# Mutating a minibinder against ribosomal RNA small subunit methyltransferase G

A glycine sits in the middle of a helix on this target, leaving a patch with no side chain between flanking arginines. Nearby, another stretch of helix offers leucine, phenylalanine, valine and tyrosine. The target is ribosomal RNA small subunit methyltransferase G from Spirochaetota, possibly just one domain of it, and the binder is an 85-residue miniprotein that presents a β-sheet to this site.

Target sequence: MMDRNDHGLQVLRDGAQLLGLSVSAVQEQQFDAFLSEIGLFNRVYKLVAAEGDELVVKHVLDSIAAVPVFRQLLASQVWDNPQLCDIGSGAGFPGIPLAILLEHVHITLVERSGRRCGFLRNAVAVCNLASRVEVLEKDLSEVTGNFQLVTFRAFHPLVDIIRDVGKITSGDSVVCAYKGRLESTDEELQELDRLSAMGSSGSRSGWTAEKVPLQVPFLDAPRHMLMLRKR

Starting binder: MKSKFMPKLAELFEKMLKEEGVDEELTVLFDYKGSVVIEAENGMTIRFFPDGTYLIFLTDKDLKISDEVIKKAIEIYKKHLKENQ

Folding the sequences together gives this model.
Amino acid sequence: MMDRNDHGLQVLRDGAQLLGLSVSAVQEQQFDAFLSEIGLFNRVYKLVAAEGDELVVKHVLDSIAAVPVFRQLLASQVWDNPQLCDIGSGAGFPGIPLAILLEHVHITLVERSGRRCGFLRNAVAVCNLASRVEVLEKDLSEVTGNFQLVTFRAFHPLVDIIRDVGKITSGDSVVCAYKGRLESTDEELQELDRLSAMGSSGSRSGWTAEKVPLQVPFLDAPRHMLMLRKR
Amino acid sequence: MKSKFMPKLAELFEKMLKEEGVDEELTVLFDYKGSVVIEAENGMTIRFFPDGTYLIFLTDKDLKISDEVIKKAIEIYKKHLKENQ
């Protein structure tokens, strides 16, 4: 049967193959439902500035390019019920693509905007993710709990959020931030180091940083994952 | 502007909301697979699928949608689907 998203789904399949990722028929149906939901709500307000193949490359493939990194972390850590928090989830990126491909992870989508949360709740339902994905209509500063994985894309500078991120993580947690240009990331890390050197006290651990290159299929722009761990 | 699809459905829920003291303007969205979403700026949504199921996400904890309103909404929706076959 011809699907409105057929070309975008083909771009997704080709991109996933280049990433070494298997996408099952059920998962492809979940991506199809997700893309359809974005398209539906985009007619009311600008949920995402992209559509068609651009939406798939710049947002879906951009999100899942990190799946190998997440899978490596999940395989190497002894987390009984891993909890992932997607901060400022917006249109569900990266959280919903990650939820589709990381089948054994509980994911919390944190979003302050009520209208976007309305979209997210519908997307979670139509993607059949409600058993392990929840939507939390809160500002980051209001979030409680303990997450093994914290992720975000295009949110706020690290210095503005690192304190709140510290409150929802433990010593074995990993913060996985989607970043573009290395120079911009280095500037953020220098600012974070400056705050640490000014004697941010022992109520918080310092953070170690590691950069992992990401190759986003069909995207001609630099990408990496910044991984932060408490010392 | 509301979608020209399903204006009666939006009016039904807008009337019900006003009777409950909630003043929200609703937008009706219709996807190509036949499902409909009634959406408000505050994040409230009401969704109907062609198979007769529905999803309701309310933002007001004290607000409830009666079975009578749901039944009438389903009748409006089914009539629309039949007329557009």
């Amino acid at each position: 049967m011809m699907d409105r998203n057929d070309h975008g789904l083909q771009v997704l399949r080709d991109g996933a193959q280049l990433l070494g990722l298997s996408v099952s028929a059920v998962q492809e149906q979940q991506f199809d439902a997700f893309l359809s939901e974005i398209g539906l709500f985009n007619r009311v307000y600008k949920l995402v500035a992209a559509e068609g193949d651009e939406l798939v490359v710049k947002h879906v493939l951009d999100s899942i390019a990190a799946v190998p990194v997440f899978r490596q972390l999940l395989a190497s850590q002894v987390w009984d019920n891993p909890q992932l928090c997607d901060i400022g989830s917006g249109a569900g990126f990266p959280g919903i693509p990650l939820a589709i491909l990381l089948e054994h992870v509980h994911i919390t989508l944190v979003e302050r905007s009520g209208r976007r949360c309305g979209f997210l709740r519908n997307a979670v339902a139509v993607c059949n993710l409600a058993s392990r994905v929840e939507v939390l209509e809160k500002d980051l500063s209001e979030v409680t709990g303990n997450f093994q994985l914290v992720t975000f894309r295009a949110f706020h500078p690290l210095v503005d959020i690192i304190r709140d991120v510290g409150k929802i993580t433990s010593g074995d947690s990993v913060v996985c931030a989607y970043k573009g240009r290395l120079e911009s990331t280095d500037e953020e890390l220098q600012e974070l180091d400056r705050l640490s050197a000014m004697g941010s006290s022992g109520s918080r651990s310092g953070w170690t940083a590691e950069k992992v290159p990401l190759q986003v299929p069909f995207l001609d722009a630099p990408r990496h994952m910044l991984m932060l761990r408490k010392r | 502007m509301k979608s020209k699809f399903m204006p009666k459905l939006a009016e039904l829920f807008e009337k019900m909301l006003k009777e409950e003291g909630v003043d929200e303007e609703l937008t009706v969205l219709f996807d190509y697979k036949g499902s409909v979403v009634i959406e408000a700026e505050n994040g409230m949504t009401i969704r109907f699928f062609p198979d007769g199921t529905y999803l309701i996400f309310l933002t007001d904890k004290d607000l409830k949608i009666s079975d009578e309103v749901i039944k009438k909404a389903i009748e409006i929706y089914k009539k629309h689907l039949k007329e557009n076959q």

All structures and binding effects here are computed estimates, not measurements. Each variant is made from the current lead, initially the starting binder, and compared with it.

## A40I

Does A40I raise, lower or preserve predicted binding? It lowers it sharply. The binder's Ala40, on the second strand, only grazes the target's Arg115, yet with isoleucine the model finds no reliable pose. So faint a contact does not explain the loss.

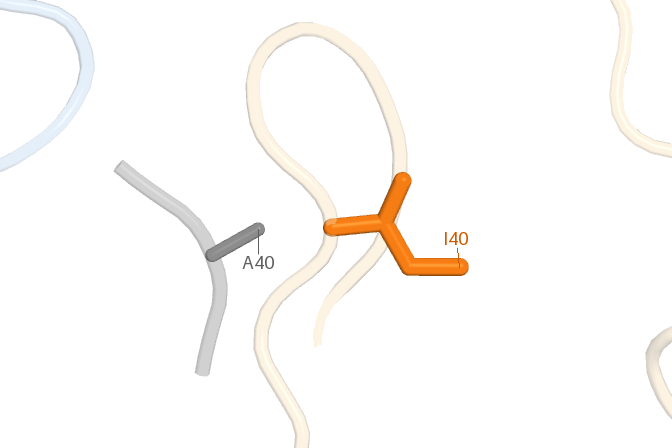
A40I is shown with the old side chain in gray and the new in orange, while target residues, blue in these close-ups, are too distant to be drawn. Only one of the repeated predictions is pictured each time, with dashes for its possible hydrogen bonds; some don't hold up in repeat predictions, and the text doesn't count them.

## F57H

How does F57H fare against the current lead? It is predicted to fare far worse. On the fourth strand, the binder's Phe57 rests against the target's Arg121 and Asn122. Histidine contacts the target's Cys117, Gly118 and Arg121, hydrogen-bonding to Arg121 and the Gly118 backbone. Meanwhile, the binder's Glu39 loses its salt bridge to the target's Arg115 and lies against hydrophobic Val44. That poor setting for a charge may outweigh the new bonds.

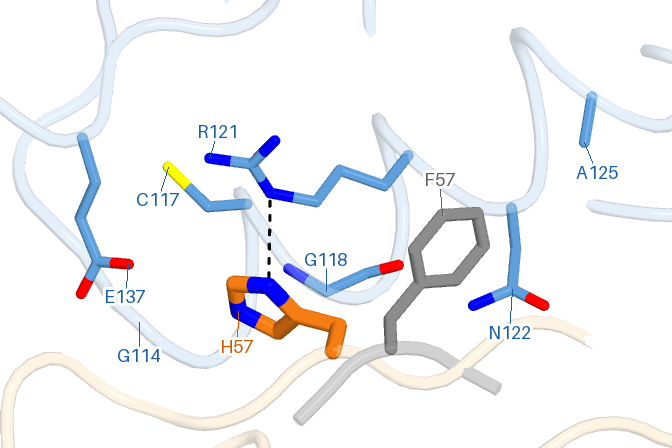
F57H is shown beside the target's Cys117, Gly118, Arg121 and Asn122.

## D31F+V37I+N42Q+L55K

What happens to predicted affinity with D31F+V37I+N42Q+L55K? It falls steeply, and no dependable pose emerges. The original residues make only glancing contacts with the target: Asp31 and Val37 near its Leu40, Asn42 near its Arg115, and Leu55 near its Ala125. Added bulk or a lysine facing an arginine-rich helix could be responsible, but the mutations cannot be separated.

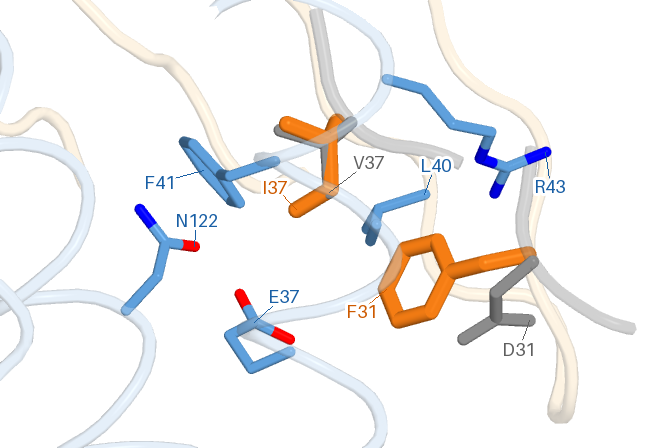
V37I and D31F are laid onto the earlier pose near the target's Glu37, Leu40, Phe41 and Arg43.

## F57Q

Does F57Q enhance predicted binding? No, it greatly reduces it, leaving the binder's placement uncertain. Glutamine can form hydrogen bonds, but it lacks the flat ring that the binder's Phe57 lays against the target's Arg121 and Asn122. A flexible polar chain seems a poor substitute.

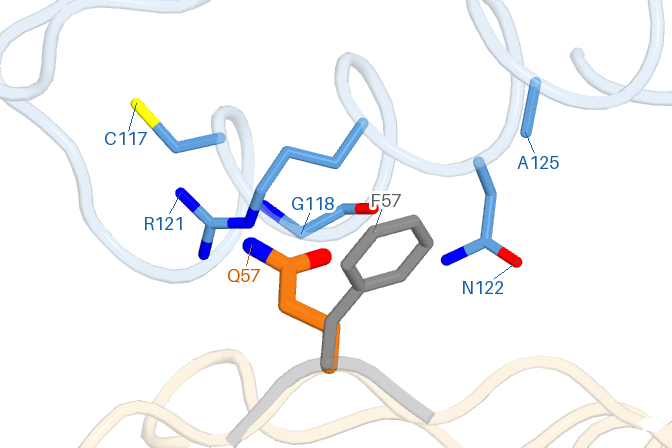
F57Q is overlaid on the earlier pose beside the target's Gly118, Arg121 and Asn122.

## Y32K

What effect does Y32K have on predicted affinity? Affinity increases, and this variant becomes the current lead. The binder's Tyr32, in a loop, hydrogen-bonds to the target's Asp3 and leans on its Arg4. Lysine forms a salt bridge with Asp3 instead. A positive charge probably suits this acidic neighborhood, even though the binder's Glu41 loses its salt bridge to the target's Arg115.

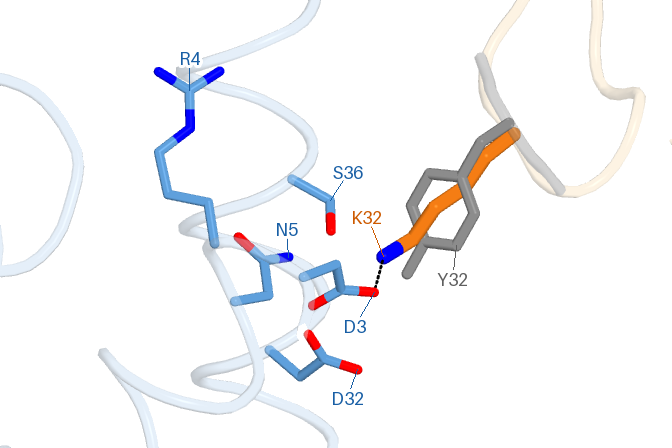
Y32K is shown with the target's Asp3, Arg4, Asp32 and Ser36.

## E41K+G43S+L55V+F57V

Is predicted binding raised, lowered or preserved by E41K+G43S+L55V+F57V? It is lowered drastically, with no credible pose. In the binder, Lys41 brings a like charge toward the target's Arg115, Ser43 adds a side chain close to the target's helix, and the valines shrink the fourth strand's surface and remove its ring. Any of these could contribute.

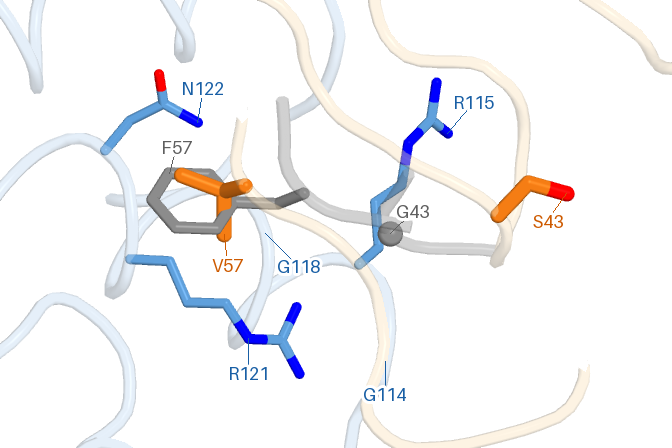
F57V and G43S are placed on the earlier pose by the target's Gly114, Arg115, Gly118 and Arg121.

## E41Q

How does E41Q compare with the current lead? It fares about equally in the model and is not kept. Like the glutamate it replaces, the binder's Gln41 lies against the target's Arg115 from a loop. The charge appears dispensable, consistent with its salt bridge already being absent in the current lead.

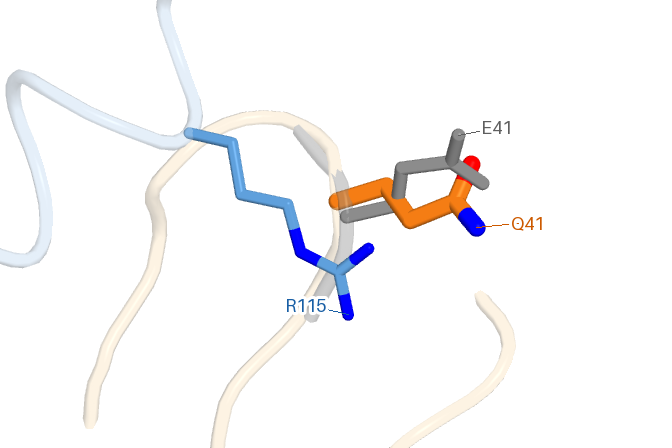
E41Q is shown next to the target's Arg115.

## G43Q

What happens to affinity when G43Q is introduced? It is predicted to fall a long way. The binder's Gly43, on the third strand, skims the target's Gly114, Arg115, Gly118 and Arg121. Glutamine finds no lasting contact, while the binder's Glu39 loses its salt bridge to the target's Arg115 and the binder's Thr45 leaves the target's Gly118. Glycine probably permits a close approach that a side chain prevents.

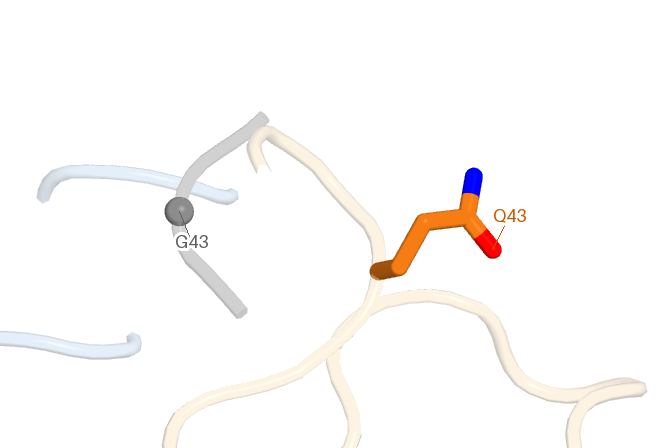
G43Q is shown with the old binder laid onto the new pose and no target residue near enough to draw.

## R47I

Does R47I strengthen binding in the model? No, it weakens it severely, and the pose becomes unreliable. From the third strand, the binder's Arg47 makes a salt bridge with the target's Glu37 and a hydrogen bond with its Asn122. Isoleucine can do neither, so the variant likely loses an anchor spanning both sides of the site.

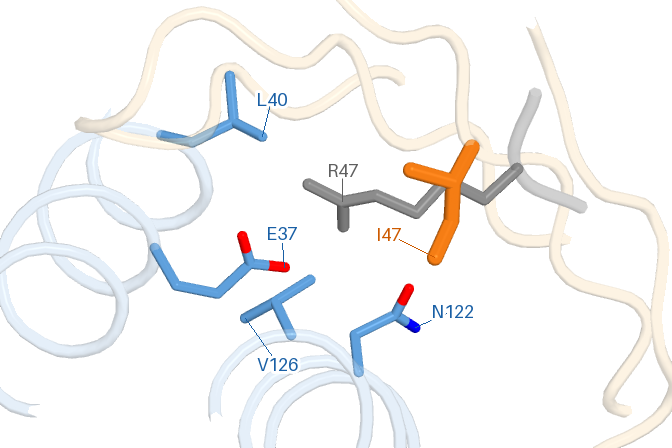
R47I is superimposed on the earlier pose among the target's Glu37, Leu40, Asn122 and Val126.

## K8A+F30L+E39I+F57H

How does K8A+F30L+E39I+F57H affect predicted affinity? Affinity increases, and all four mutations pass into the current lead.

The binder's Ile39 gives up glutamate's salt bridge to the target's Arg115 and nestles against its Phe41, Val44 and Tyr45. The binder's His57 contacts the target's Cys117, Gly118 and Arg121 and hydrogen-bonds to the backbone of Gly114 and Gly118. Position 8, in the binder's first helix, stays clear of the target, while F30L trades a backbone hydrogen bond to the target's Arg43 for a light touch on its Leu40. The binder's Lys32 now engages the target's Asp32 and Ser36.

F57H alone fared far worse in the starting binder, where it left Glu39 against the target's Val44. Isoleucine may suit that arrangement better, though no variant isolates its contribution.

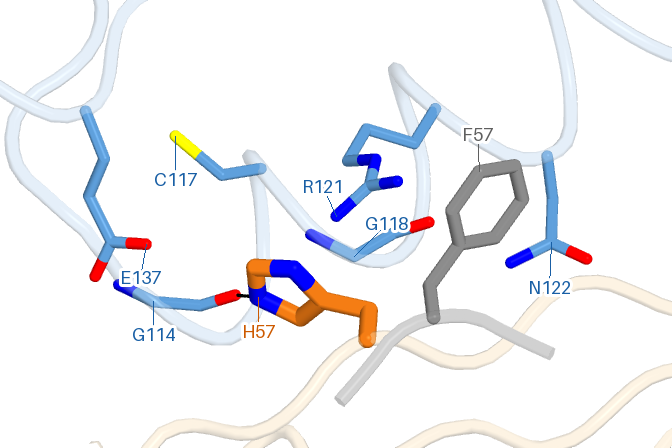
F57H is shown with the target's Gly114, Cys117, Gly118 and Arg121.

## T45Y

Does T45Y raise, lower or preserve modelled binding? It lowers it. The binder's Thr45, on the third strand, touches the target's Phe41 and Gly118 and hydrogen-bonds to its Asn122. Tyrosine keeps the packing but bonds to the Gly118 backbone instead. The binder's Lys32 loses its polar partners, and its Ala40 loses a backbone hydrogen bond to the target's Tyr45, suggesting that the larger ring shifts the fit.

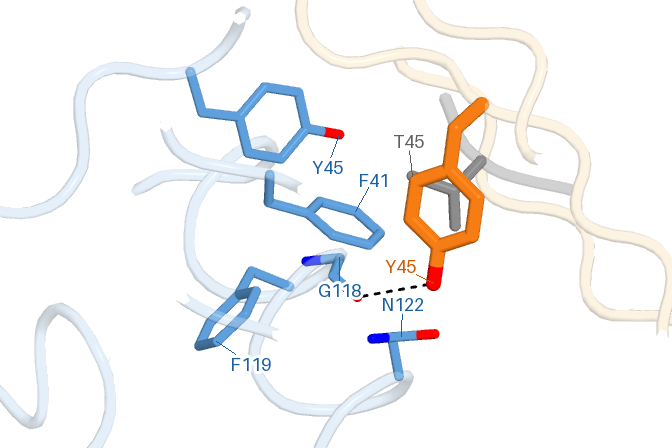
T45Y is shown among the target's Phe41, Tyr45, Gly118 and Asn122.

## E14S

How does E14S fare beside the current lead? It is predicted to fare about equally and is set aside. Position 14 lies in the binder's first helix, where neither glutamate nor serine makes a steady contact with the target.

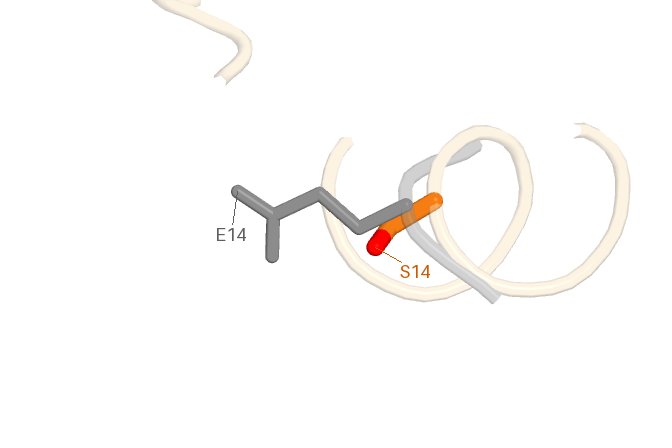
E14S is shown with no target residue in drawing range.

## E20N

What becomes of predicted affinity with E20N? It holds steady, and the current lead stays. This mutation also removes a negative charge from the binder's first helix, and neither the old nor the new side chain engages the target.

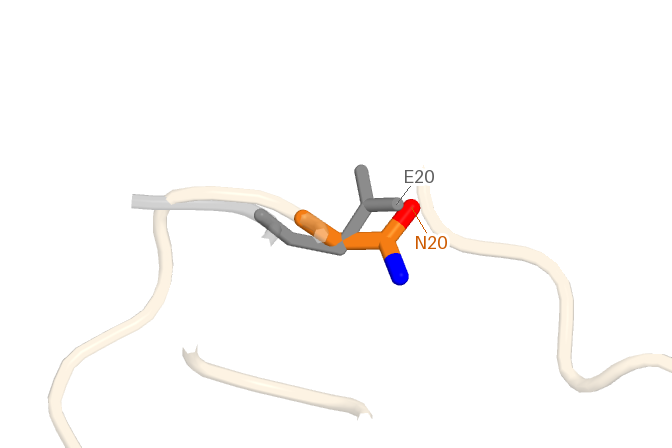
E20N is shown without any target residue close enough to appear.

## L29R

Does L29R enhance predicted binding? No, binding is essentially unaltered, and the mutation is not kept. On the first strand, the binder's Leu29 rests on the target's Leu40. Arginine maintains that contact, probably through its hydrocarbon stem, but brings its charge near the target's Arg43. Several contacts shift elsewhere with no clear net effect.

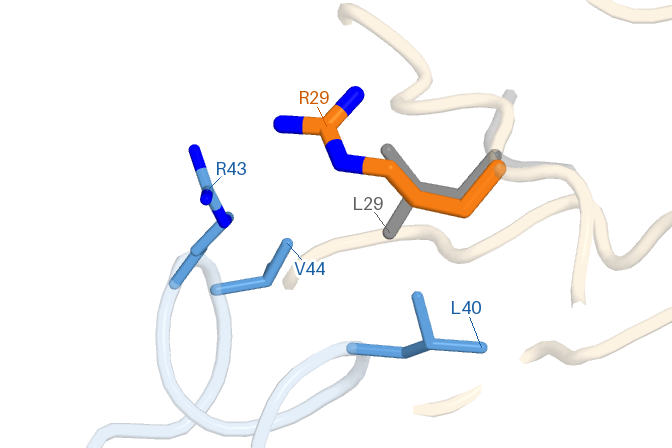
L29R is shown beside the target's Leu40, Arg43 and Val44.

## T27K+K32Y+I39M+R47N

What is the effect of T27K+K32Y+I39M+R47N on computed affinity? It decreases greatly, and no trustworthy pose remains. The binder loses the charges that pair Lys32 with the target's Asp32 and Arg47 with its Glu37. Its Thr27 and Ile39, which both touch the target's Val44, also change. Earlier single mutations point toward positions 32 and 47, but the cause is not isolated.

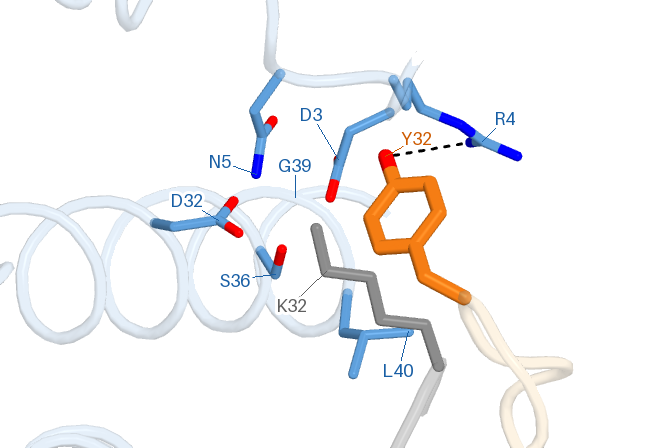
K32Y is shown near the target's Asp3, Arg4, Asp32 and Ser36.

## D31L+I39V+F49S+H57S

Does binding rise, fall or hold with D31L+I39V+F49S+H57S? It is predicted to fall heavily. The binder's Leu31 removes a like-charge encounter with the target's Glu37 and touches its Leu40, and the binder's Val39 keeps isoleucine's partners. However, Ser49 loses phenylalanine's contact with the target's Val126. Ser57 touches and hydrogen-bonds to the target's Arg121 but gives up the bonds to its glycine backbones, and the binder's Lys32 loses its partners. Removing both rings plausibly costs more than Leu31 gains.

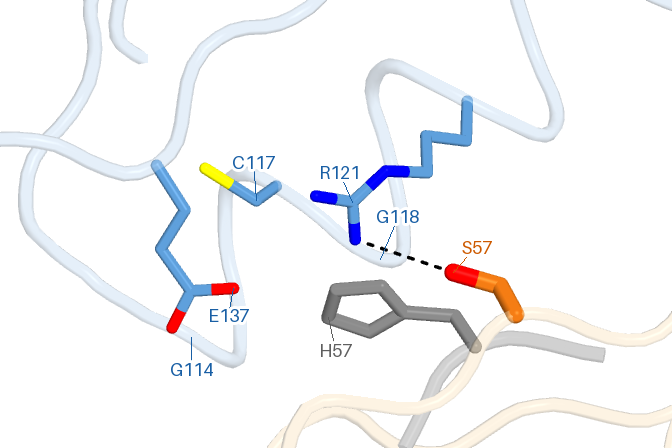
H57S is shown with the target's Gly114, Cys117, Gly118 and Arg121.

## A40F+M44L+F49V+L55V

How does A40F+M44L+F49V+L55V measure up to the current lead? It is predicted to fare worse. The binder's Phe40 retains the backbone hydrogen bond to the target's Tyr45, so bulk there does not always disrupt the pose. Its Leu44, like methionine, merely brushes that tyrosine. The shorter valines lose contact with the target, position 49 with its Val126 and position 55 with its Arg121 and Asn122, which may explain the decline.

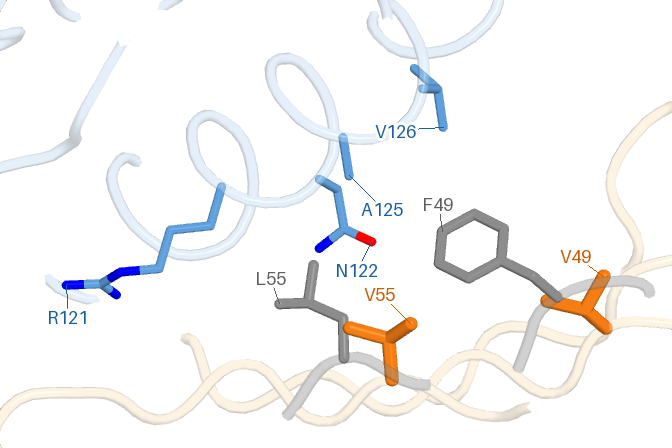
L55V and F49V are shown by the target's Arg121, Asn122, Ala125 and Val126.

## I39Y+A40K+N42H+L55M

What happens to predicted affinity under I39Y+A40K+N42H+L55M? It drops sharply, and the model cannot settle on a pose. Tyrosine may crowd the spot where the binder's Ile39 meets the target's Phe41, Val44 and Tyr45, and Lys40 adds positive charge near the target's Arg115. With the binder's loop residue 42 and strand residue 55 also changing, the cause remains open.

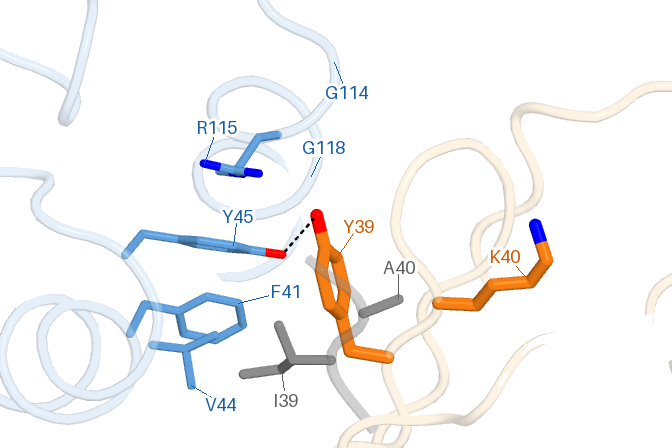
I39Y and A40K are shown near the target's Phe41, Val44, Tyr45 and Arg115.

## The resulting design

The best design carries K8A+F30L+Y32K+E39I+F57H. It is predicted to bind far better than the starting binder, with a confidently modelled interface.

Final binder: MKSKFMPALAELFEKMLKEEGVDEELTVLLDKKGSVVIIAENGMTIRFFPDGTYLIHLTDKDLKISDEVIKKAIEIYKKHLKENQ

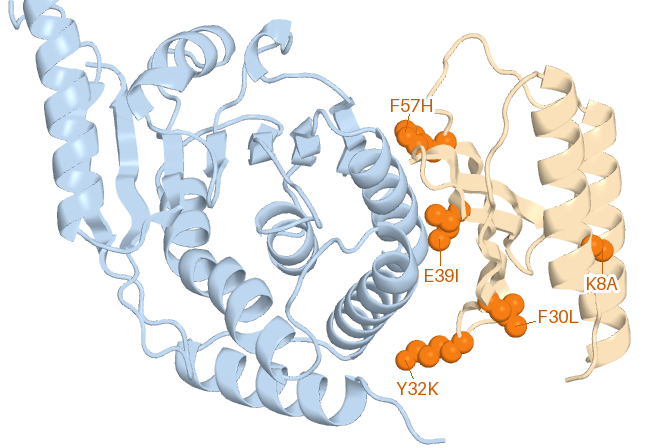
The whole final complex shows the target in pale blue, the binder in pale orange and the side chains that differ from the start as orange spheres.

## What does this target want from a binder?

The predictions favor a sheet that combines close packing with well-placed positive charges. Arginine at binder position 47 links the target's Glu37 and Asn122, and lysine at binder position 32 meets the target's Asp32 and Ser36.

Against the target's glycine-bearing helix, they favor glycine at binder position 43, a small hydrogen-bonding threonine at 45 and a flat ring at 57. Histidine there comes out ahead only in combination with other mutations, including isoleucine at 39, which covers the target's Phe41, Val44 and Tyr45. The binder's Phe49 and Leu55 supply further packing, although their value is inferred only from combined mutations.

The predictions discourage enlarging binder positions 43 or 45, placing isoleucine at 40, removing the charge at 47, or shrinking 49, 55 and 57. The tested changes at binder positions 14, 20, 29 and 41, each made alone, matter little. Above all, the predictions favor judging the whole interface, since new hydrogen bonds at one position can come with greater losses elsewhere.